# Nanobody variants against a MIP18 family-like protein

The target is a MIP18 family-like domain-containing protein from the Patescibacteria group.

Target sequence: MASSSLAHPDRSRSAGTNPDQTSPTPLSQPVTVEAVYDCLRRVIDPELNIDVVSLGLIYEVKVGLKSGPDSTSHQVRIVMTLTTPGCPLAGVFDSLVKDQLQPLAGLDPDRDVTIELTFDPPWVADMISAEARAELGL

Starting nanobody: QWQLVESGGGLVQAGGSLRLSCTASGFILENLTAGWYRQTAGNEREWVAFIWTNGLKPYADSVKGRFTISRDNAKNTVYLQMNSLKPEDTAVYYCATYYGFDQGKISWGQGTPVTVSS

In silico complex, binder last:
């Protein structure tokens, strides 16, 4: 069997890097309430296809420092809800949220972030941002 | 130690008005979501109104158009203006916030009773 003696590496270099390295900002961001909200705006509710912040699913974000020998360690508490009661998506949102927090400097989402699901108060449509309500025709 | 203190409750005739106050001591409300719940005898607490740090103010359907929540950050205080009161609004009113980094979903004040007579 004759070998195929052809190799044509004429595939041009694409501008695309591997997709898993697409960082939206080159600067590491400090862990602040505003930075956490910016990350949360990239988390999309799979039923409504709208981000969780615009839907009013984020009830509270707190950022603070942990006590201990490394006083620069942060802790983050996120209190959130779902639009559908009894939904098993809580585990999905936990993973989705923590993935989006990875770019924050000095934060280990699995260790430093607590995501607390609540239905109290119950979510109502009035909690959707004015901009998102306009997009949905509400 | 920190706490929420409600005030402004009392007895009022139907159609009247009351303004409830909730003042925090030992922590700052400005950067927290805060709100009001109420509880009638023998029933679970129900939410009434909330105010978020971004200024959104959702209300329960039973109070929309009659109640207004507001915040005065200089006084570390959240208010509930209650107009056109009905006997069904009779309850103990509680101030509430999401506080701390522990579990525990809502921190409460001691409550202020409101009675609306027919």
């Amino acid at each position: 069997m004759a070998s195929s003696s052809l190799a044509h590496p004429d595939r041009s270099r694409s501008a695309g890097t591997n997709p898993d390295q697409t960082s939206p900002t080159p600067l590491s961001q400090p862990v602040t309430v505003e930075a956490v909200y910016d990350c949360l705006r990239r988390v999309i509710d799979p039923e409504l296809n709208i981000d969780v912040v615009s839907l009013g699913l984020i009830y509270e974000v707190k950022v603070g420092l942990k006590s201990g020998p490394d006083s620069t360690s942060h802790q983050v508490r996120i209190v959130m809800t779902l639009t559908t009661p009894g939904c098993p998506l809580a585990g999905v949102f936990d993973s989705l949220v923590k993935d989006q927090l990875q770019p924050l400097a000095g934060l280990d989402p699995d260790r430093d972030v607590t995501i607390e699901l609540t239905f109290d108060p119950p979510w109502v449509a009035d909690m959707i941002s004015a901009e998102a309500r306009a997009e949905l025709g509400l | 130690q920190w706490q929420l203190v409600e005030s402004g409750g009392g007895l009022v005739q139907a159609g009247g008005s009351l303004r409830l106050s909730c003042t925090a001591s030992g922590f700052i409300l400005e950067n927290l979501t805060a709100g009001w719940y109420r509880q009638t005898a023998g029933n679970e607490r129900e939410w009434v109104a909330f105010i978020w740090t971004n200024g959104l103010k959702p209300y329960a359907d039973s109070v929309k158009g009659r109640f207004t929540i507001s915040r005065d950050n200089a006084k570390n205080t959240v208010y509930l203006q209650m107009n056109s009161l009905k006997p069904e609004d009779t309850a103990v009113y509680y101030c509430a916030t999401y506080y701390g980094f522990d579990q525990g979903k809502i921190s409460w004040g001691q409550g202020t009773p409101v009675t609306v007579s027919s």

Every structure and binding outcome here is a prediction from a modelled interface, not a measurement.

## The binder's CDR loops

The first candidate swaps Y to V at position 98 and K to I at position 105, both in the binder's CDR3 (numbered sequentially along the chain). Predicted binding is reduced. An aromatic ring and a positive charge are lost, but neither design docks reliably, so contacts cannot explain the result. The start remains the template, the best design so far.

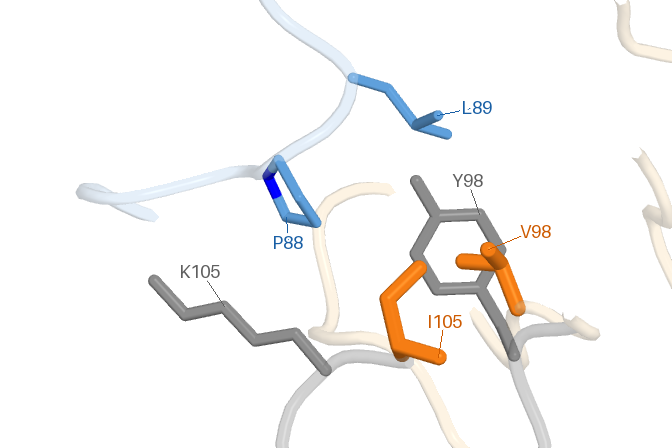
Y to V at 98 and K to I at 105 are overlaid near target P88 and L89, with old side chains gray, new ones orange and target residues blue. Throughout, dashed lines are the polar contacts of just the one model drawn; the text goes by what most predictions agree on, which may be fewer bonds.

In CDR2, P to W at position 58 makes computed binding go down. Proline restricts the backbone, and the bulky tryptophan may disturb the local shape, though there is no dependable pose to check.

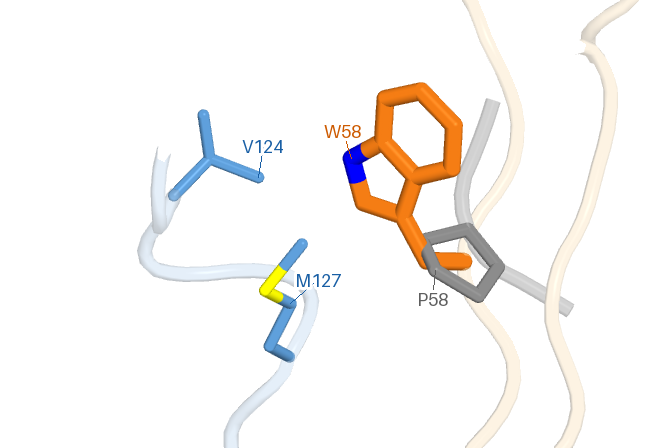
P to W at 58, with target V124 and M127.

With Y to L at position 98 alone, predicted binding is reduced. The placement stays uncertain, but hydrophobicity alone seems a poor substitute for tyrosine's ring and hydroxyl.

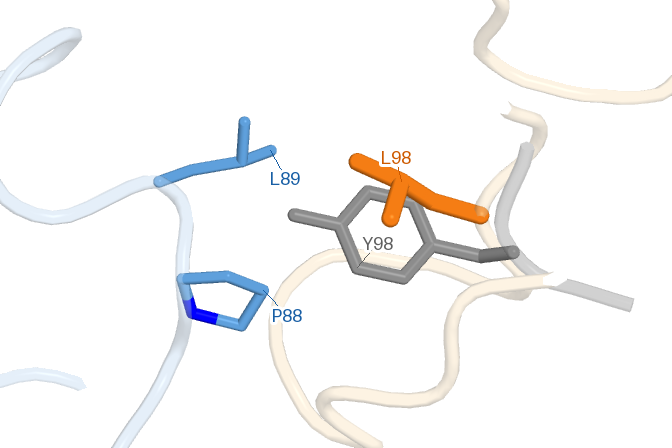
Y to L at 98, overlaid near target P88 and L89.

The next candidate combines N to Y at position 31, W to P at position 52 and F to M at position 101, one swap in each CDR. Computed binding goes down. Proline could distort CDR2, but the swaps cannot be separated and the contacts are unknown.

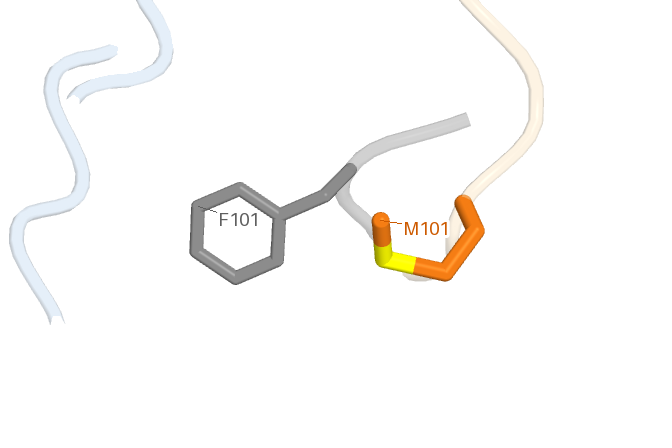
F to M at 101, overlaid, with no target residue close enough to draw.

Swapping Y to Q at position 98 reduces predicted binding, again without a settled pose. A polar replacement fails as the aliphatic one does, which suggests that tyrosine's size or flat ring matters.

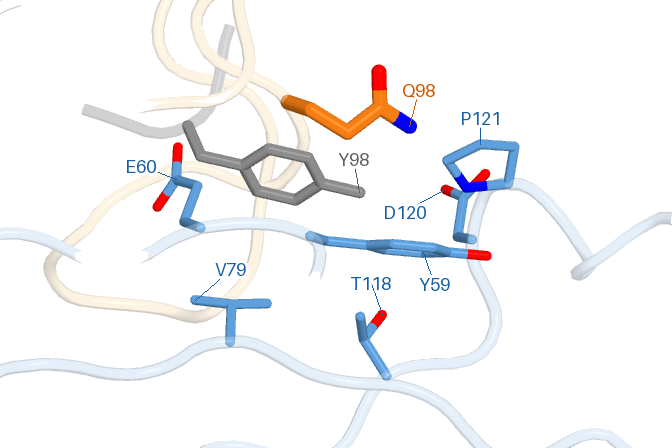
Y to Q at 98, with target Y59, E60, V79 and T118.

W to F at position 52, Y to I at position 98 and D to L at position 102 come together, and computed binding falls. Two aromatic residues shrink and CDR3 loses a charge, with no trustworthy contacts to show which matters.

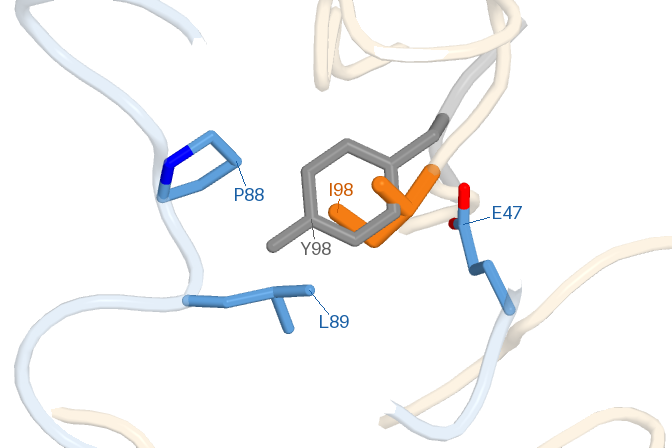
Y to I at 98, overlaid near target E47, P88 and L89.

Pairing T to D at position 33 in CDR1 with Y to R at position 99 in CDR3 lowers predicted binding. Both put charges at neutral sites, but the docking is too uncertain to identify their partners.

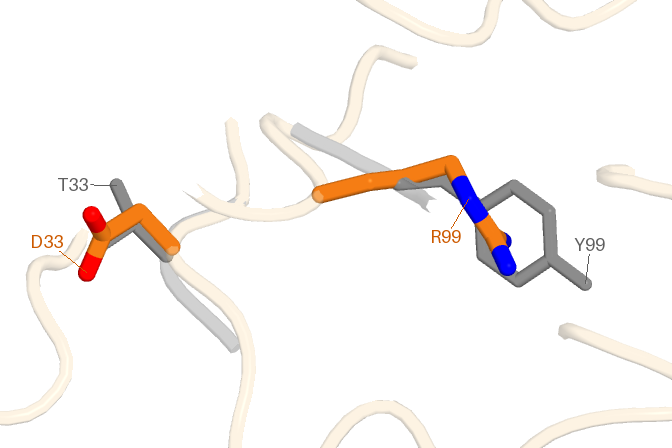
T to D at 33 and Y to R at 99, overlaid, with no target residue close enough to draw.

For Y to H at position 98 with I to P at position 106, computed binding goes down. CDR3 receives a smaller ring and a stiffer backbone, and its placement stays unresolved. The template is still the start.

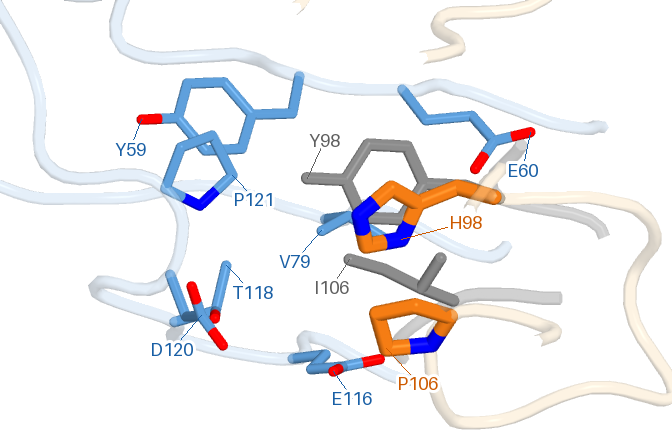
Y to H at 98 and I to P at 106, with target Y59, E60, T118 and D120.

## CDR3 positions 101 and 106

F to W at position 101 is combined with I to K at position 106. Predicted binding is improved, and this candidate becomes the template. Where the start has no reliable contacts, W101 now lies against target K62, V63, G64, Q75, V76 and R77, while K106 forms a salt bridge with target D120. From this comparison alone, either could be responsible.

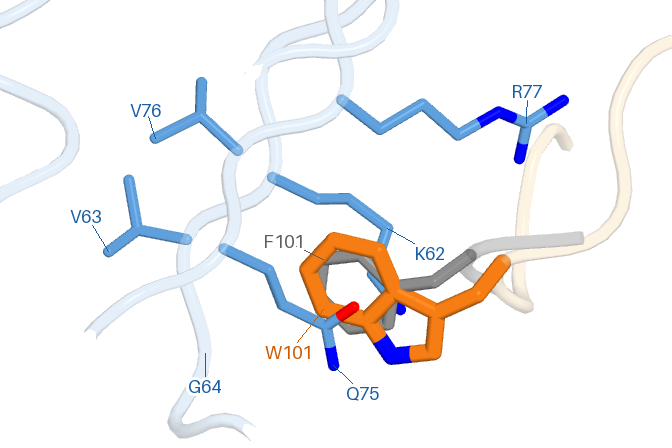
F to W at 101, with target K62, V63, G64, Q75, V76 and R77.

Swapping back, K to I at position 106, makes computed binding go up and gives the next template. The salt bridge gives way to simple packing against target D120. Elsewhere, binder L56 reaches target M127, and W101 loses target V76. An exposed salt bridge may not repay the cost of stripping water from its charges. Since this template differs from the start only by W101, that swap is beneficial by itself in the model.

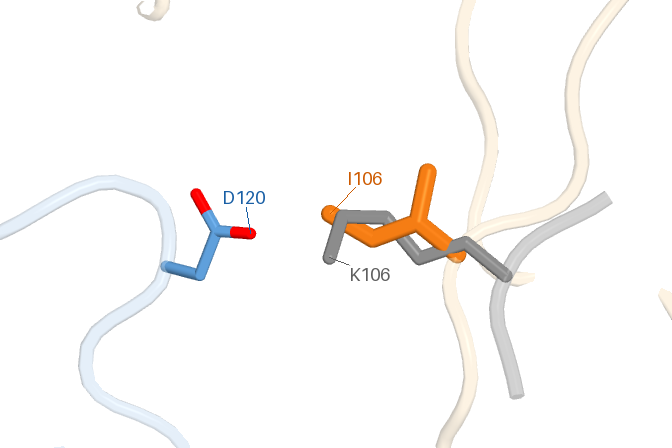
K to I at 106, with target D120.

## CDR1 and CDR3 along the target's strands

With T to D at position 33 alone, predicted binding is greatly reduced, and the template is kept. T33 hydrogen bonds to the backbone of target Y59 and, through both its own backbone and its side chain, to target E60. The D33 candidate has no reliable pose. Aspartate lacks threonine's hydroxyl donor and would probably repel the acidic E60.

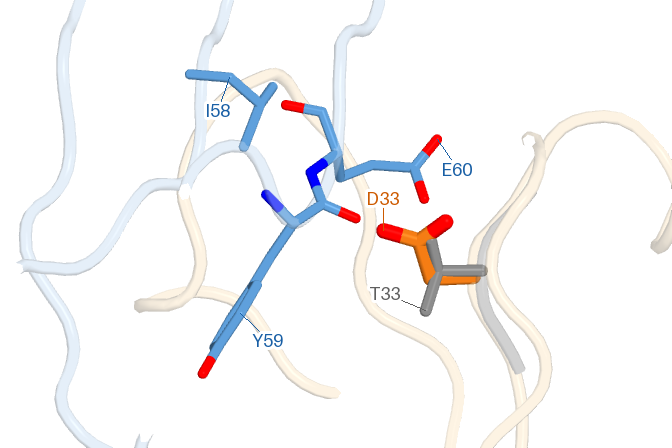
T to D at 33, laid onto the template's pose beside target I58, Y59 and E60.

Three CDR3 swaps follow: Y to F at position 99, W to I at position 101 and I to P at position 106. Computed binding goes up sharply, and all three enter the template.

The binder shifts on the target. Y99 rests against target K62, whereas F99 only grazes K62 and R77. I101 leaves the tryptophan's patch for target V79 and E116, where a compact hydrophobic side chain may suit the valine. P106 keeps the contact with target D120 and may stiffen the loop. Binder L32, T33 and T53 gain packing against target K62, E60 and Y37 respectively, while binder W47 loses target V124 and L56 loses M127. The gain may come from this overall reseating, and no single swap can claim it.

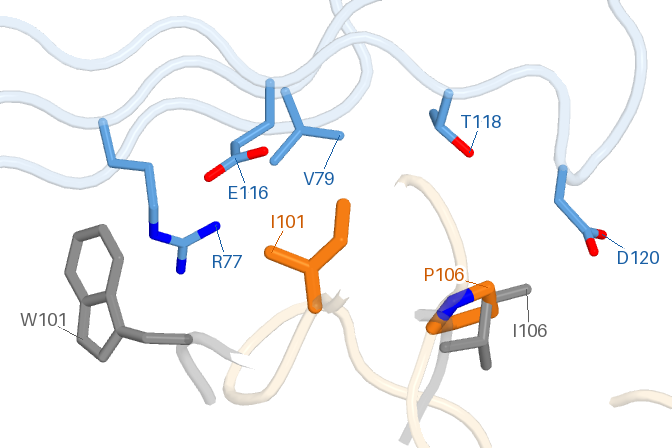
W to I at 101 and I to P at 106, overlaid near target R77, V79, E116, T118 and D120.

G to K at position 104 greatly reduces predicted binding. The backbone of G104 hydrogen bonds to target T118, on a strand, and with lysine the binder no longer docks convincingly. Glycine probably permits a close approach or a backbone bend that a side chain hinders.

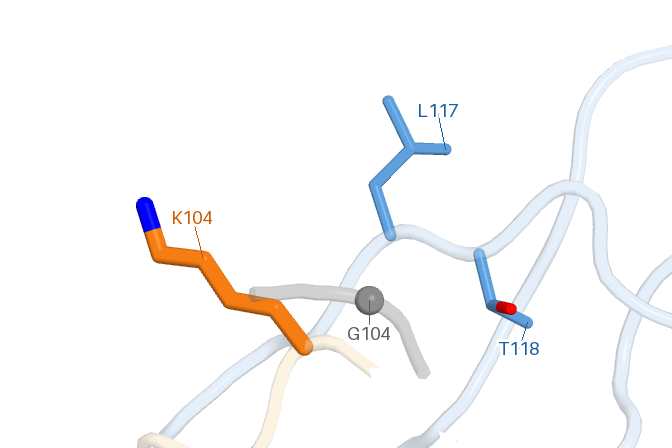
G to K at 104, laid onto the template's pose beside target L117 and T118.

The next candidate carries L to N at position 32, F to K at position 50 and G to R at position 104. Computed binding drops steeply. In the template, L32 lies against target E60 and K62, F50 against target P121, and G104 bonds to target T118; the candidate's contacts are unresolved. Polar replacements may spoil the packing, although losing the glycine could be enough.

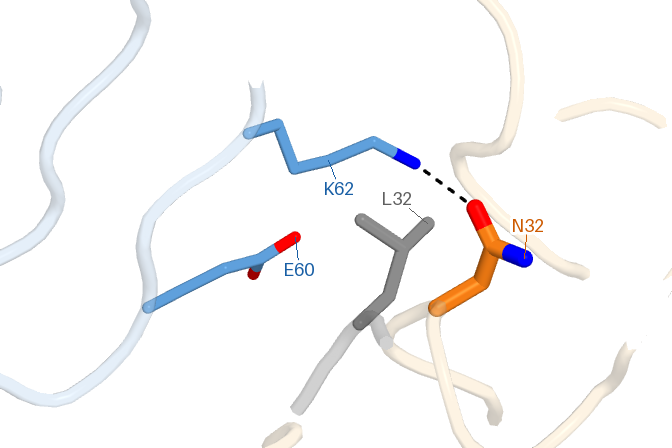
L to N at 32, with target E60 and K62.

When T to Y at position 33 accompanies Y to N at position 98, predicted binding is much reduced, and the pose becomes uncertain. The template's Y98 nestles among target Y59, E60, V79 and T118, hydrogen bonds to the backbone of target D120, and bonds through its own backbone to target R77. Asparagine is probably too short to span this site, while tyrosine at 33 may crowd the strand that threonine bonds to.

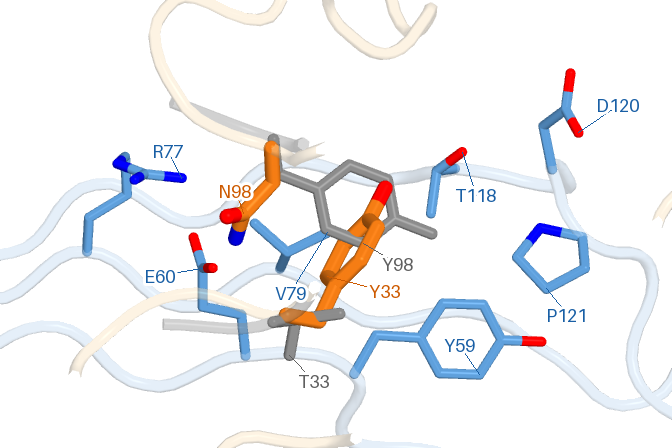
Y to N at 98 and T to Y at 33, laid onto the template's pose near target Y59, E60, V79 and D120.

After F to N at position 99, computed binding goes far down. Direct contacts explain little: F99 only brushes target K62 and R77, and N99 only brushes E60 and K62. However, binder I101 loses target V79 and E116, and T53 loses target Y37, although W47 regains target V124. The ring may therefore support the loop shape that positions other residues.

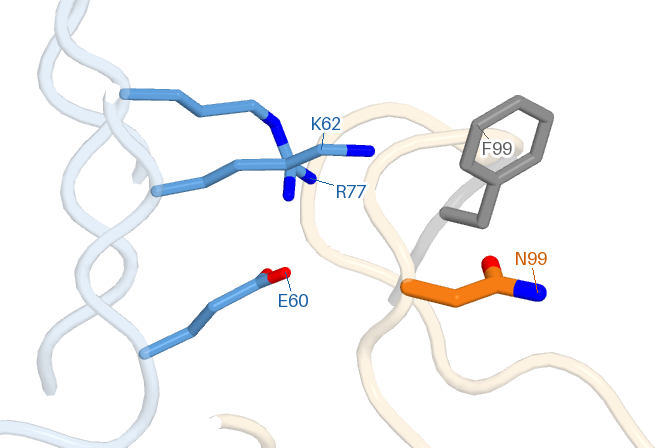
F to N at 99, with target E60, K62 and R77.

Combining T to N at position 33 with G to T at position 104 strongly reduces predicted binding, so the template stands. Both original residues hydrogen bond to target strands, at Y59 and E60 and at T118, and the candidate finds no dependable placement. Either swap may upset that close fit.

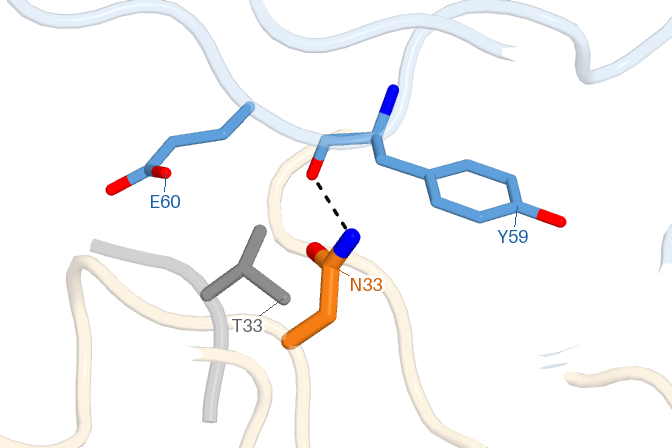
T to N at 33, with target Y59 and E60.

## The whole interface

The best design carries Y to F at position 99, F to I at position 101 and I to P at position 106 relative to the start. Its predicted binding is greatly improved, and its interface is modelled with confidence.

Final nanobody: QWQLVESGGGLVQAGGSLRLSCTASGFILENLTAGWYRQTAGNEREWVAFIWTNGLKPYADSVKGRFTISRDNAKNTVYLQMNSLKPEDTAVYYCATYFGIDQGKPSWGQGTPVTVSS

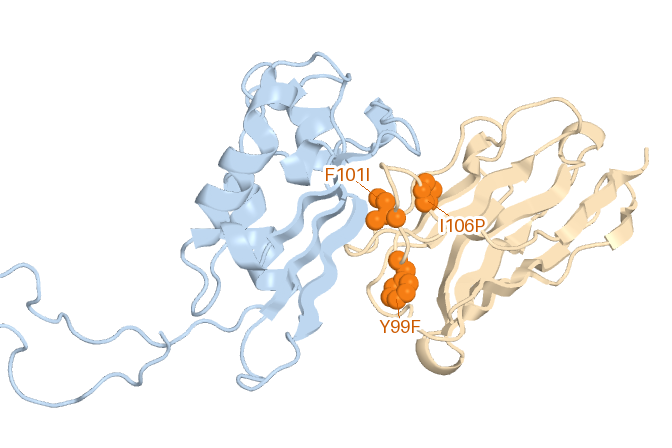
The final complex, with the target pale blue, the binder pale orange and side chains that differ from the start as orange spheres.

The predictions favor a binder that fits closely along the target's strands. It has a small hydroxyl-bearing threonine at 33 for target Y59 and E60, a tyrosine at 98 that combines packing with hydrogen bonding, and a glycine at 104 beside target T118. An aromatic F99, a compact hydrophobic I101 and a rigid P106 are favored as a set.

Other modelled contacts surround this core, though their individual worth is mostly untested. Binder W47 and F50 cover target P121, W52 and P58 meet target M127, L32 rests on target K62, and T53 and N54 touch target Y37. The binder's own Y37 and K105 engage target D120, and its K64 pairs with target D126, despite binder D61 lying close to that same negative charge.

The predictions disfavor an acid at 33, a side chain at 104, smaller replacements for Y98, tryptophan at 58 and loss of the ring at 99. At 106 they prefer nonpolar packing to lysine, even though lysine offers a salt bridge.